The target is a DUF2491 domain-containing protein from Gammaproteobacteria: MFNWFKKKTTPEVSVPKSPEILGLRLGGAFELDDLKLRLIEPDLVIEGASRTQLIKAVGVVQLDEQTRLIRYYTDDEGFIQVLTQGETEADVSEVKLYYFYDTKPIDTESEWKHLLHNQIVQPTWELEGHTFDKVWDNSKPVAMTEKTWLENGSISETDQFVMIYEREVGNDIFESVLVSGEEKIIHNRAERCLSTSTGINLSPTDFKLIG

The starting binder is a nanobody (VHH): QVQLVESGGGLVQPGGSLRLSCAASGFSSREFSYQNVGWFRQAPGQGLEAVAAILAPFNGKYYADSVKGRFTISRDNSKNTLYLQMNSLRAEDTAVYYCAAARSPDDFFNGVNAYWGQGTLVTVSS

Here is the predicted structure of the unmutated complex.
Amino acid sequence: MFNWFKKKTTPEVSVPKSPEILGLRLGGAFELDDLKLRLIEPDLVIEGASRTQLIKAVGVVQLDEQTRLIRYYTDDEGFIQVLTQGETEADVSEVKLYYFYDTKPIDTESEWKHLLHNQIVQPTWELEGHTFDKVWDNSKPVAMTEKTWLENGSISETDQFVMIYEREVGNDIFESVLVSGEEKIIHNRAERCLSTSTGINLSPTDFKLIG
Amino acid sequence: QVQLVESGGGLVQPGGSLRLSCAASGFSSREFSYQNVGWFRQAPGQGLEAVAAILAPFNGKYYADSVKGRFTISRDNSKNTLYLQMNSLRAEDTAVYYCAAARSPDDFFNGVNAYWGQGTLVTVSS
Repeated sequence: MFNWFKKKTTPEVSVPKSPEILGLRLGGAFELDDLKLRLIEPDLVIEGASRTQLIKAVGVVQLDEQTRLIRYYTDDEGFIQVLTQGETEADVSEVKLYYFYDTKPIDTESEWKHLLHNQIVQPTWELEGHTFDKVWDNSKPVAMTEKTWLENGSISETDQFVMIYEREVGNDIFESVLVSGEEKIIHNRAERCLSTSTGINLSPTDFKLIG
Repeated sequence: QVQLVESGGGLVQPGGSLRLSCAASGFSSREFSYQNVGWFRQAPGQGLEAVAAILAPFNGKYYADSVKGRFTISRDNSKNTLYLQMNSLRAEDTAVYYCAAARSPDDFFNGVNAYWGQGTLVTVSS
């Protein structure tokens, strides 16, 4: 319901190109290493990830002068998230594969305040019978603004308030839950939701570019 | 046993450069990645001042106004090591420099529930 692809197109689209890193790009495709993923998939909340995925949108969060979080949204209801401090492969510090799990609308200011101040700062998050532990001891969620390039050339913007939880699945394999309170202004009115996504880290051998 | 060990301090003339290192041991690589890490300094007779930090979860960087544009913080998670490149050094940069790690930004900046190194002396003098 509350997703980037439903935002009204803006006429300021003179930005001709979304970011490309690791060969990932809007309209590009990649292939997951099917063997590695299938070995761990029975222990994950994620299931049924497509081997071949097409990139349908690109989101960027500028965290500071050098640091960007880049999300390559796919036709598989997920995204590859890249954390980088520059423009080259050597500048990339983290790559994760996330899948959308749930979205819940937040209809009142009271619910919104409770979400941000109480829920997404709790020490644990329960999902599918698993307990995920808060990664950071932050007393507030991390605020950020994502700009997303869509295939039609439009750009959307979403404010996000984020916490990450994780659990160890096996030896040095962790599954994360990205918990996001999301807000955007539509017709002078705030639209808000709680979005949850589950994810795993990727290494360079876990995917390859195609096409 | 978590331990932070600074190195790279010394005597340098104004306008010079130094690179400080902080080796972290006793963390797994995962535990180190959760830490807000950075540098404090203390000049003789002064309080502690936060100099630079890399803040979890997204590696956001903090610099004190007095060092912006001259100092660069970085980390190498494969070596559990934190660095501070100090360029264009001035007499007022003379201090003992400490590296520190904490699980939240608030704890890092307040110095509460933090791991601390023993310090390394930087002297900027003609």

The site takes in target strand residues, including L63, L69, V142, M144, E166 and F174, and a loop running from V135 to N138. The nanobody's CDR1 sits by the target's E166, CDR2 covers the nonpolar side chains around W136, and CDR3 lies along the loop. Numbering is sequential along each chain and follows no antibody scheme. Every structure and effect described here is a computed prediction, with no binding measurement behind it.

### Round 1: P57→I + R103→L

Together, P57→I + R103→L are expected to reduce affinity relative to the starting design. In CDR2, P57 rests against the target's W136 and V142. In CDR3, R103 hydrogen-bonds to the backbone of target V135 and meets D137 through packing, a salt bridge and a backbone hydrogen bond. Leucine cannot make arginine's polar side-chain contacts, but the variant has no reliable pose and neither substitution can be singled out.

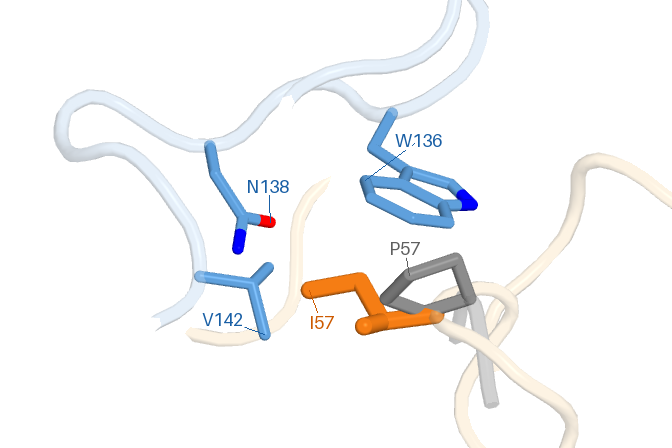
P57→I beside target W136, N138 and V142, with the old side chain gray, the new one orange and target residues blue. Throughout, dashed lines are the polar contacts of just the one model drawn; only those that persist from model to model count as bonds in the text.

### Round 2: R30→S

R30→S in CDR1 is expected to reduce affinity sharply. The arginine forms a salt bridge with target E166 and leans on F174, although it also lies near the like-charged K96. The serine variant cannot be placed with confidence, but losing reach and charge probably outweighs any relief from repulsion.

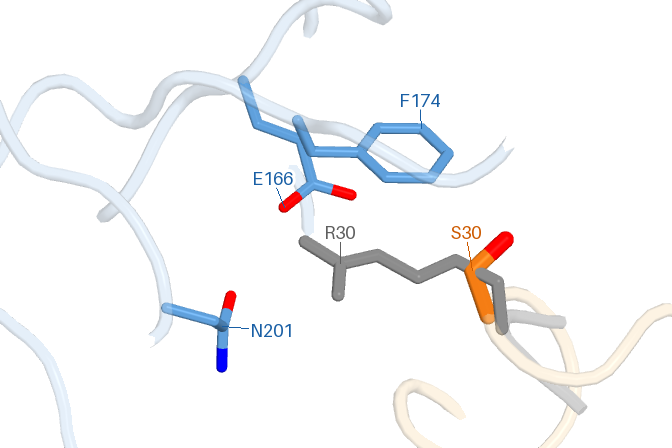
R30→S, overlaid on the earlier design's pose, with target E166, F174 and N201.

### Round 3: D106→L

Lower affinity is expected from D106→L in CDR3. The aspartate hydrogen-bonds to target S139, which a leucine side chain cannot do. That may explain the loss, though the new geometry is uncertain.

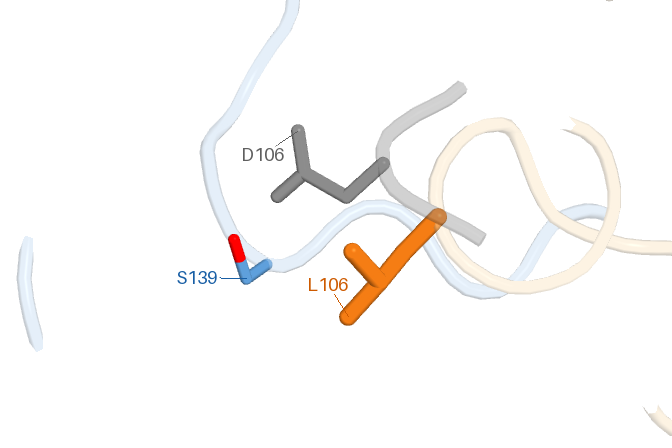
D106→L next to target S139.

### Round 4: R103→E

The charge reversal R103→E is expected to reduce affinity greatly. No dependable pose emerges, but glutamate cannot donate arginine's hydrogen bond to the target's V135 backbone, and it would presumably repel D137.

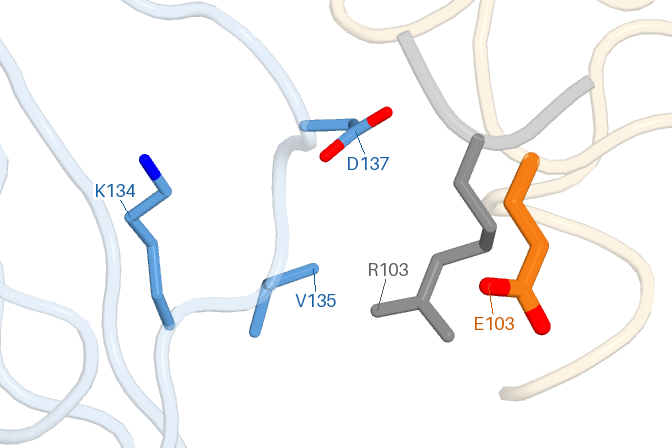
R103→E with target K134, V135 and D137.

### Round 5: S104→K

S104→K in CDR3 is expected to reduce affinity. Serine sits against target D137, so a lysine might seem a natural partner for that acid. The model leaves its placement unresolved and the loss unexplained, a reminder that a nearby opposite charge does not guarantee a salt bridge.

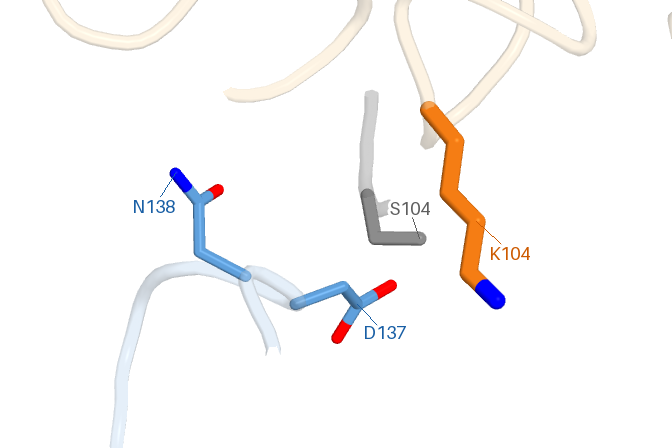
S104→K near target D137 and N138.

### Round 6: F58→I

With F58→I in CDR2, affinity is expected to fall. The phenylalanine nestles among the target's L63, L69, W136, V142, M144 and I164. Isoleucine's contacts are uncertain, but a shorter, branched side chain probably fills this hydrophobic pocket less well.

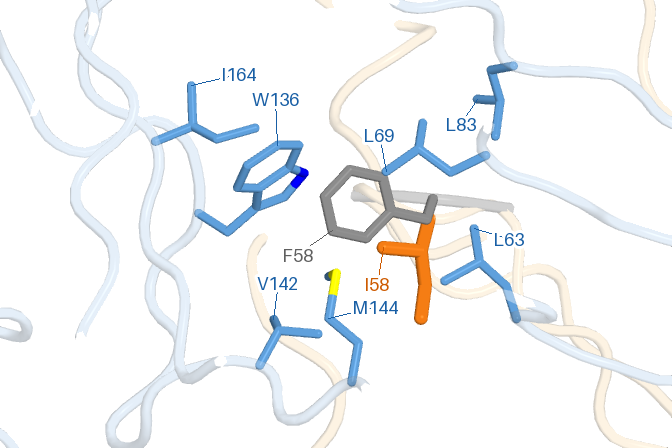
F58→I among target L63, L69, L83, W136, V142, M144 and I164.

### Round 7: P105→Y

P105→Y in CDR3 is expected to leave affinity about unchanged. Proline's packing against target N138 gives way to a backbone hydrogen bond with the same residue, apparently an even trade. The substitution is not kept.

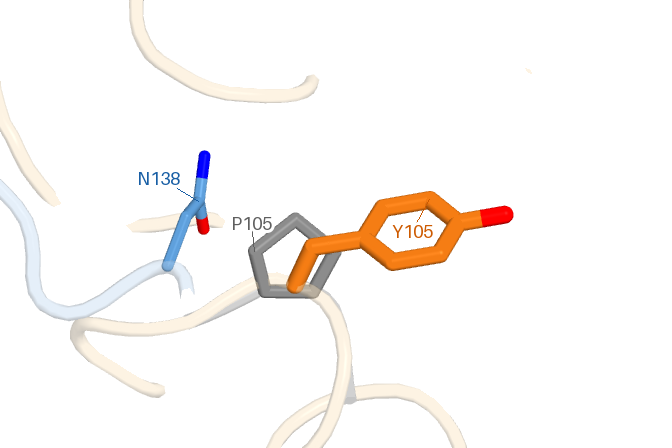
P105→Y beside target N138.

### Round 8: F58→M

F58→M is expected to reduce affinity. Methionine is flexible and nonpolar, yet the model finds no convincing arrangement for this variant. Taken with the isoleucine result, this suggests that the target's pocket prefers the broad, rigid surface of a ring.

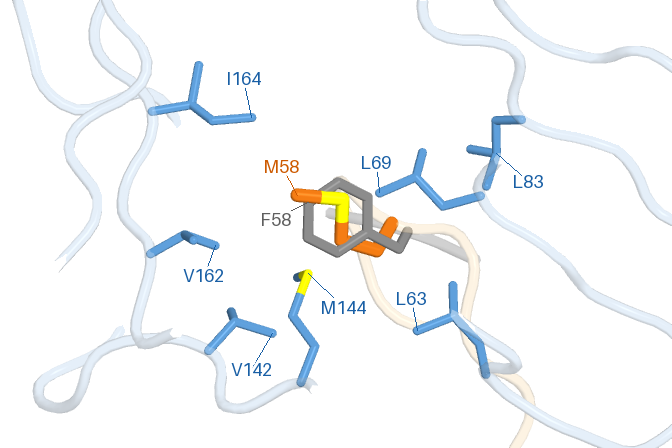
F58→M among target L63, L69, L83, V142, M144, V162 and I164.

### Round 9: R30→E

A large reduction in affinity is expected from R30→E. It replaces the salt-bridge partner of target E166 with another acid. Repulsion is plausible, though the pose is unreliable, and the serine result suggests that simply losing arginine is already costly.

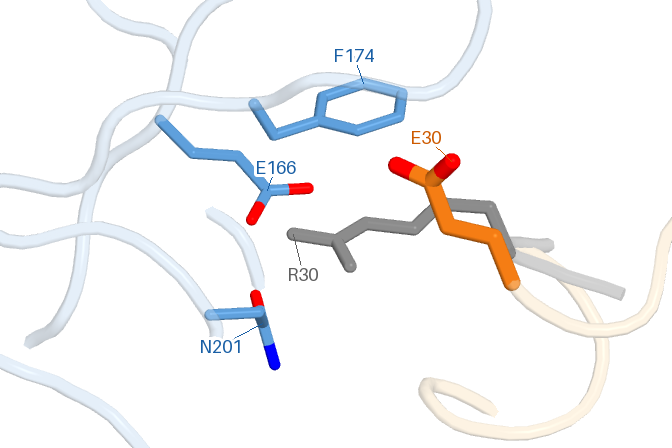
R30→E, laid onto the earlier design's pose, with target E166, F174 and N201.

### Round 10: R30→Y

R30→Y is expected to reduce affinity substantially. Tyrosine could in principle stack on target F174, but it offers E166 no positive charge, and no trustworthy pose supports such stacking. The starting sequence remains the best design so far.

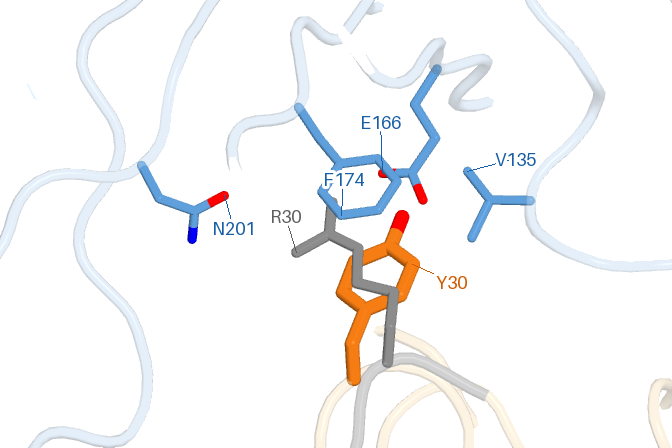
R30→Y, superimposed on the earlier design's pose, with target V135, E166, F174 and N201.

### Round 11: G60→L + S104→N

The pair G60→L + S104→N is expected to enhance affinity. In CDR2, glycine only grazes target D64, whereas leucine lies against L63, extending the hydrophobic contact beside the binder's F58. Asparagine keeps serine's contact with target D137 and adds a hydrogen bond to its backbone, while the binder's R103 loses its packing and backbone hydrogen bond with that residue. Either substitution or both could account for the gain, and both are carried forward.

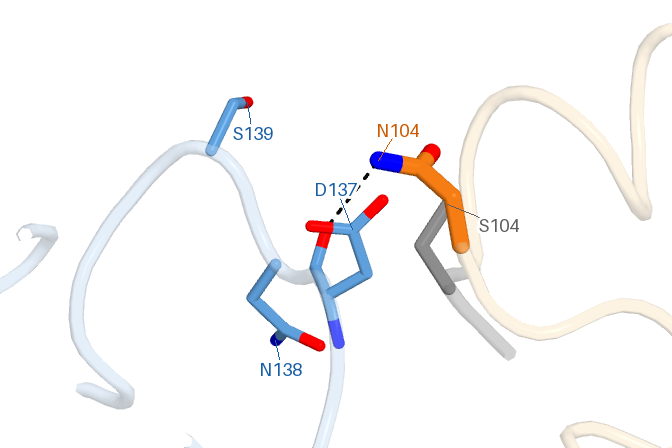
S104→N with target D137, N138 and S139.

### Round 12: R30→N

On this new background, R30→N is expected to reduce affinity steeply. Arginine still pairs with target E166 and touches F174 in the best design so far. Asparagine is neutral and probably too short to do either job, although its position is not reliably predicted.

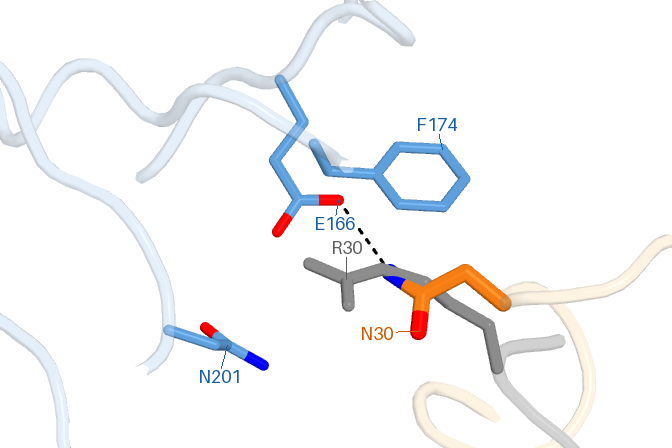
R30→N near target E166, F174 and N201.

### Round 13: Y34→R

Enhanced affinity is expected from Y34→R in CDR1. Tyrosine contacts target V135 and E166 and hydrogen-bonds to the latter. Arginine keeps the V135 contact and forms a salt bridge with E166, joining the binder's R30 at that acid. The charge pairing likely outweighs the loss of packing between binder N104 and target D137. R34 joins the best design so far.

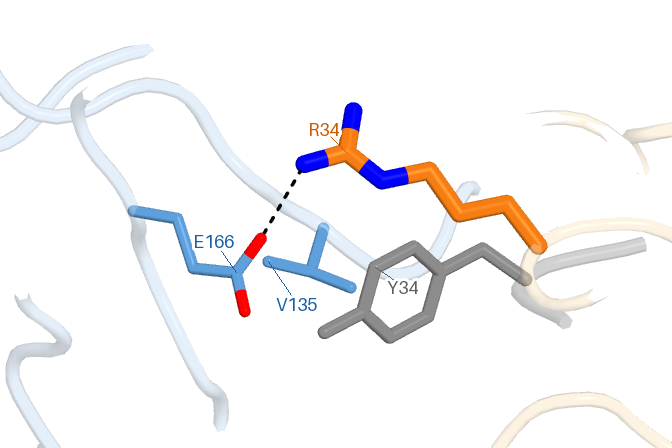
Y34→R beside target V135 and E166.

### Round 14: F58→D

F58→D is expected to reduce affinity severely. At this stage the ring is surrounded by target L63, L69, L83, W136, V142, M144 and V162. The variant's pose is uncertain, but aspartate would give up much of that contact, and burying its charge would be costly.

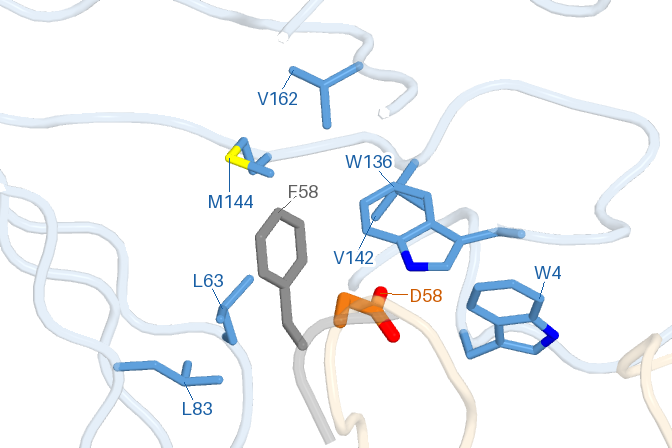
F58→D, overlaid on the earlier design's pose, with target residues including L63, L83, W136 and M144.

### Round 15: R103→Q

Affinity is expected to drop sharply with R103→Q. In the best design so far, arginine hydrogen-bonds to the target's V135 backbone and again lies against D137. Glutamine can also donate hydrogen bonds, so its shorter reach or missing charge may be the problem, but there is no firm pose to check.

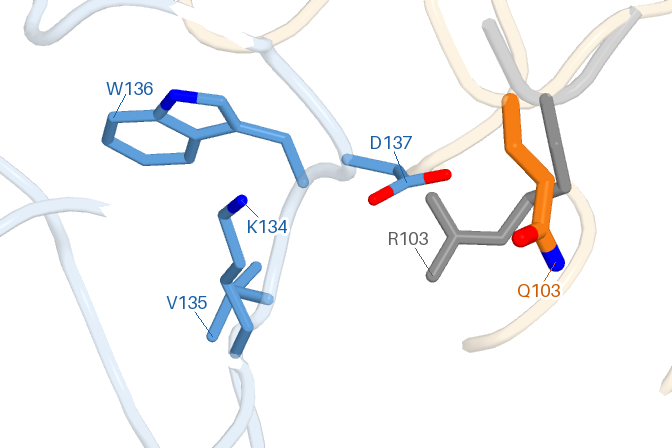
R103→Q with target K134, V135, W136 and D137.

### Round 16: R103→S

R103→S is expected to reduce affinity greatly. Serine hydrogen-bonds to target D137 but gives up the bond to the V135 backbone. The binder's N104 also trades its hydrogen bond to the target's D137 backbone for simple packing, and binder L60 gains contact with target T67. The new contacts apparently cannot replace the hold on the loop's backbone.

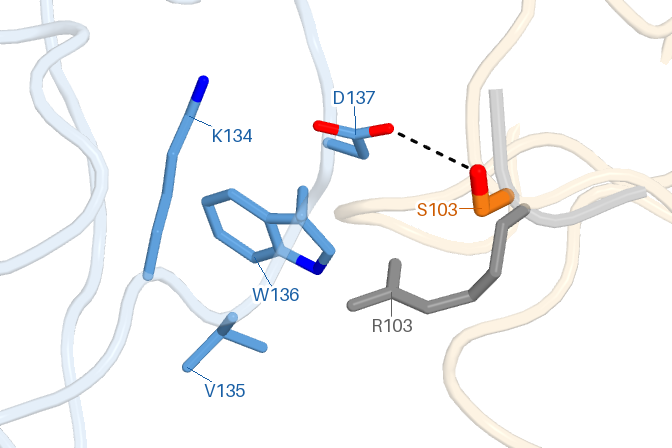
R103→S alongside target K134, V135, W136 and D137.

### Round 17: L60→S

A large reduction in affinity is expected with L60→S. The variant is not confidently placed, but a small polar side chain would probably lose leucine's contact with target L63. This suggests that leucine matters here, without revealing how much the binder's N104 contributes.

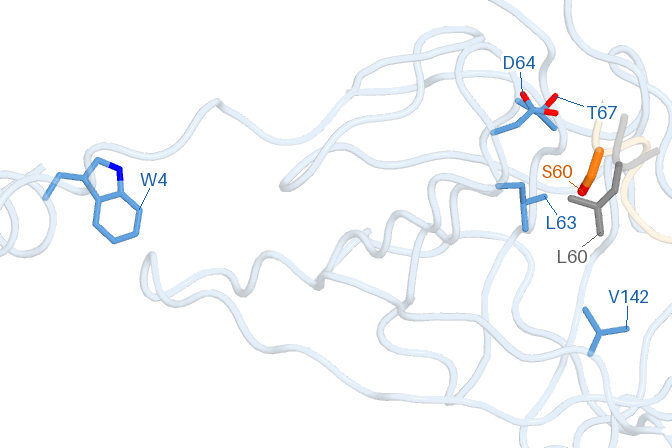
L60→S with target W4, L63, D64, T67 and V142.

### Round 18: P57→V

P57→V is expected to enhance affinity, and it is kept. Valine touches target W136 and V142, just as proline does. Nearby, binder L60 gains contact with target T67, binder F58 loses contact with target V142 and V162, and binder K61 loses a backbone hydrogen bond to target D64. These shifts do not clearly explain the gain, though removing proline may let CDR2 settle differently. The isoleucine in round 1 is no fair comparison, because it comes with R103→L.

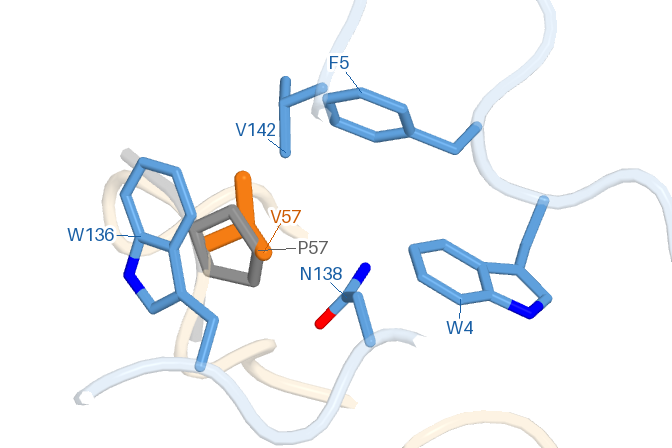
P57→V with target W4, F5, W136, N138 and V142.

### The final design and what the target wants

The best design overall carries Y34→R + P57→V + G60→L + S104→N. Its interface is confidently modelled, and its predicted affinity is much higher than that of the starting nanobody.

Final sequence: QVQLVESGGGLVQPGGSLRLSCAASGFSSREFSRQNVGWFRQAPGQGLEAVAAILAVFNLKYYADSVKGRFTISRDNSKNTLYLQMNSLRAEDTAVYYCAAARNPDDFFNGVNAYWGQGTLVTVSS

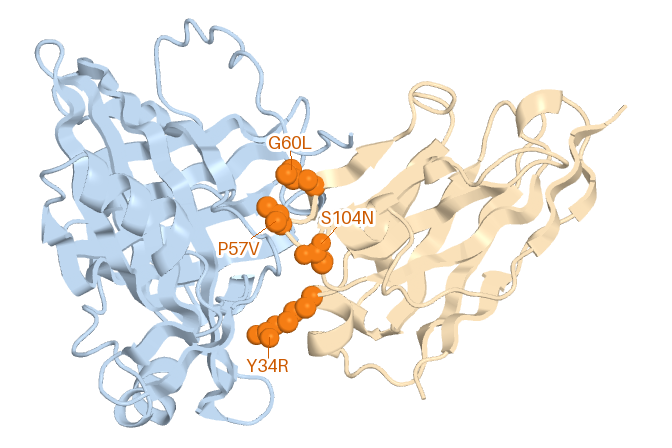
The whole final complex, with the target pale blue, the binder pale orange and side chains that differ from the start as orange spheres.

In CDR1, the predictions favor long, positive side chains around target E166. Arginine suits both binder positions 30 and 34, where it also lies against target F174 and V135, respectively. Short polar, aromatic and acidic replacements at 30 all fare much worse.

In CDR2, they favor a nonpolar surface: valine at 57 against target W136 and V142, phenylalanine at 58 in the hydrophobic pocket, and leucine at 60 against target L63 and T67. They argue against aliphatic substitutes at 58, and more strongly against an acid there or serine at 60.

In CDR3, they favor hydrogen bonds to the target loop's backbone, from arginine at 103 and, less certainly, asparagine at 104. Binder position 105 accepts proline or tyrosine. The changes predicted to be worth avoiding are lysine at 104, leucine at 106 and, above all, a shorter neutral or acidic residue in place of R103.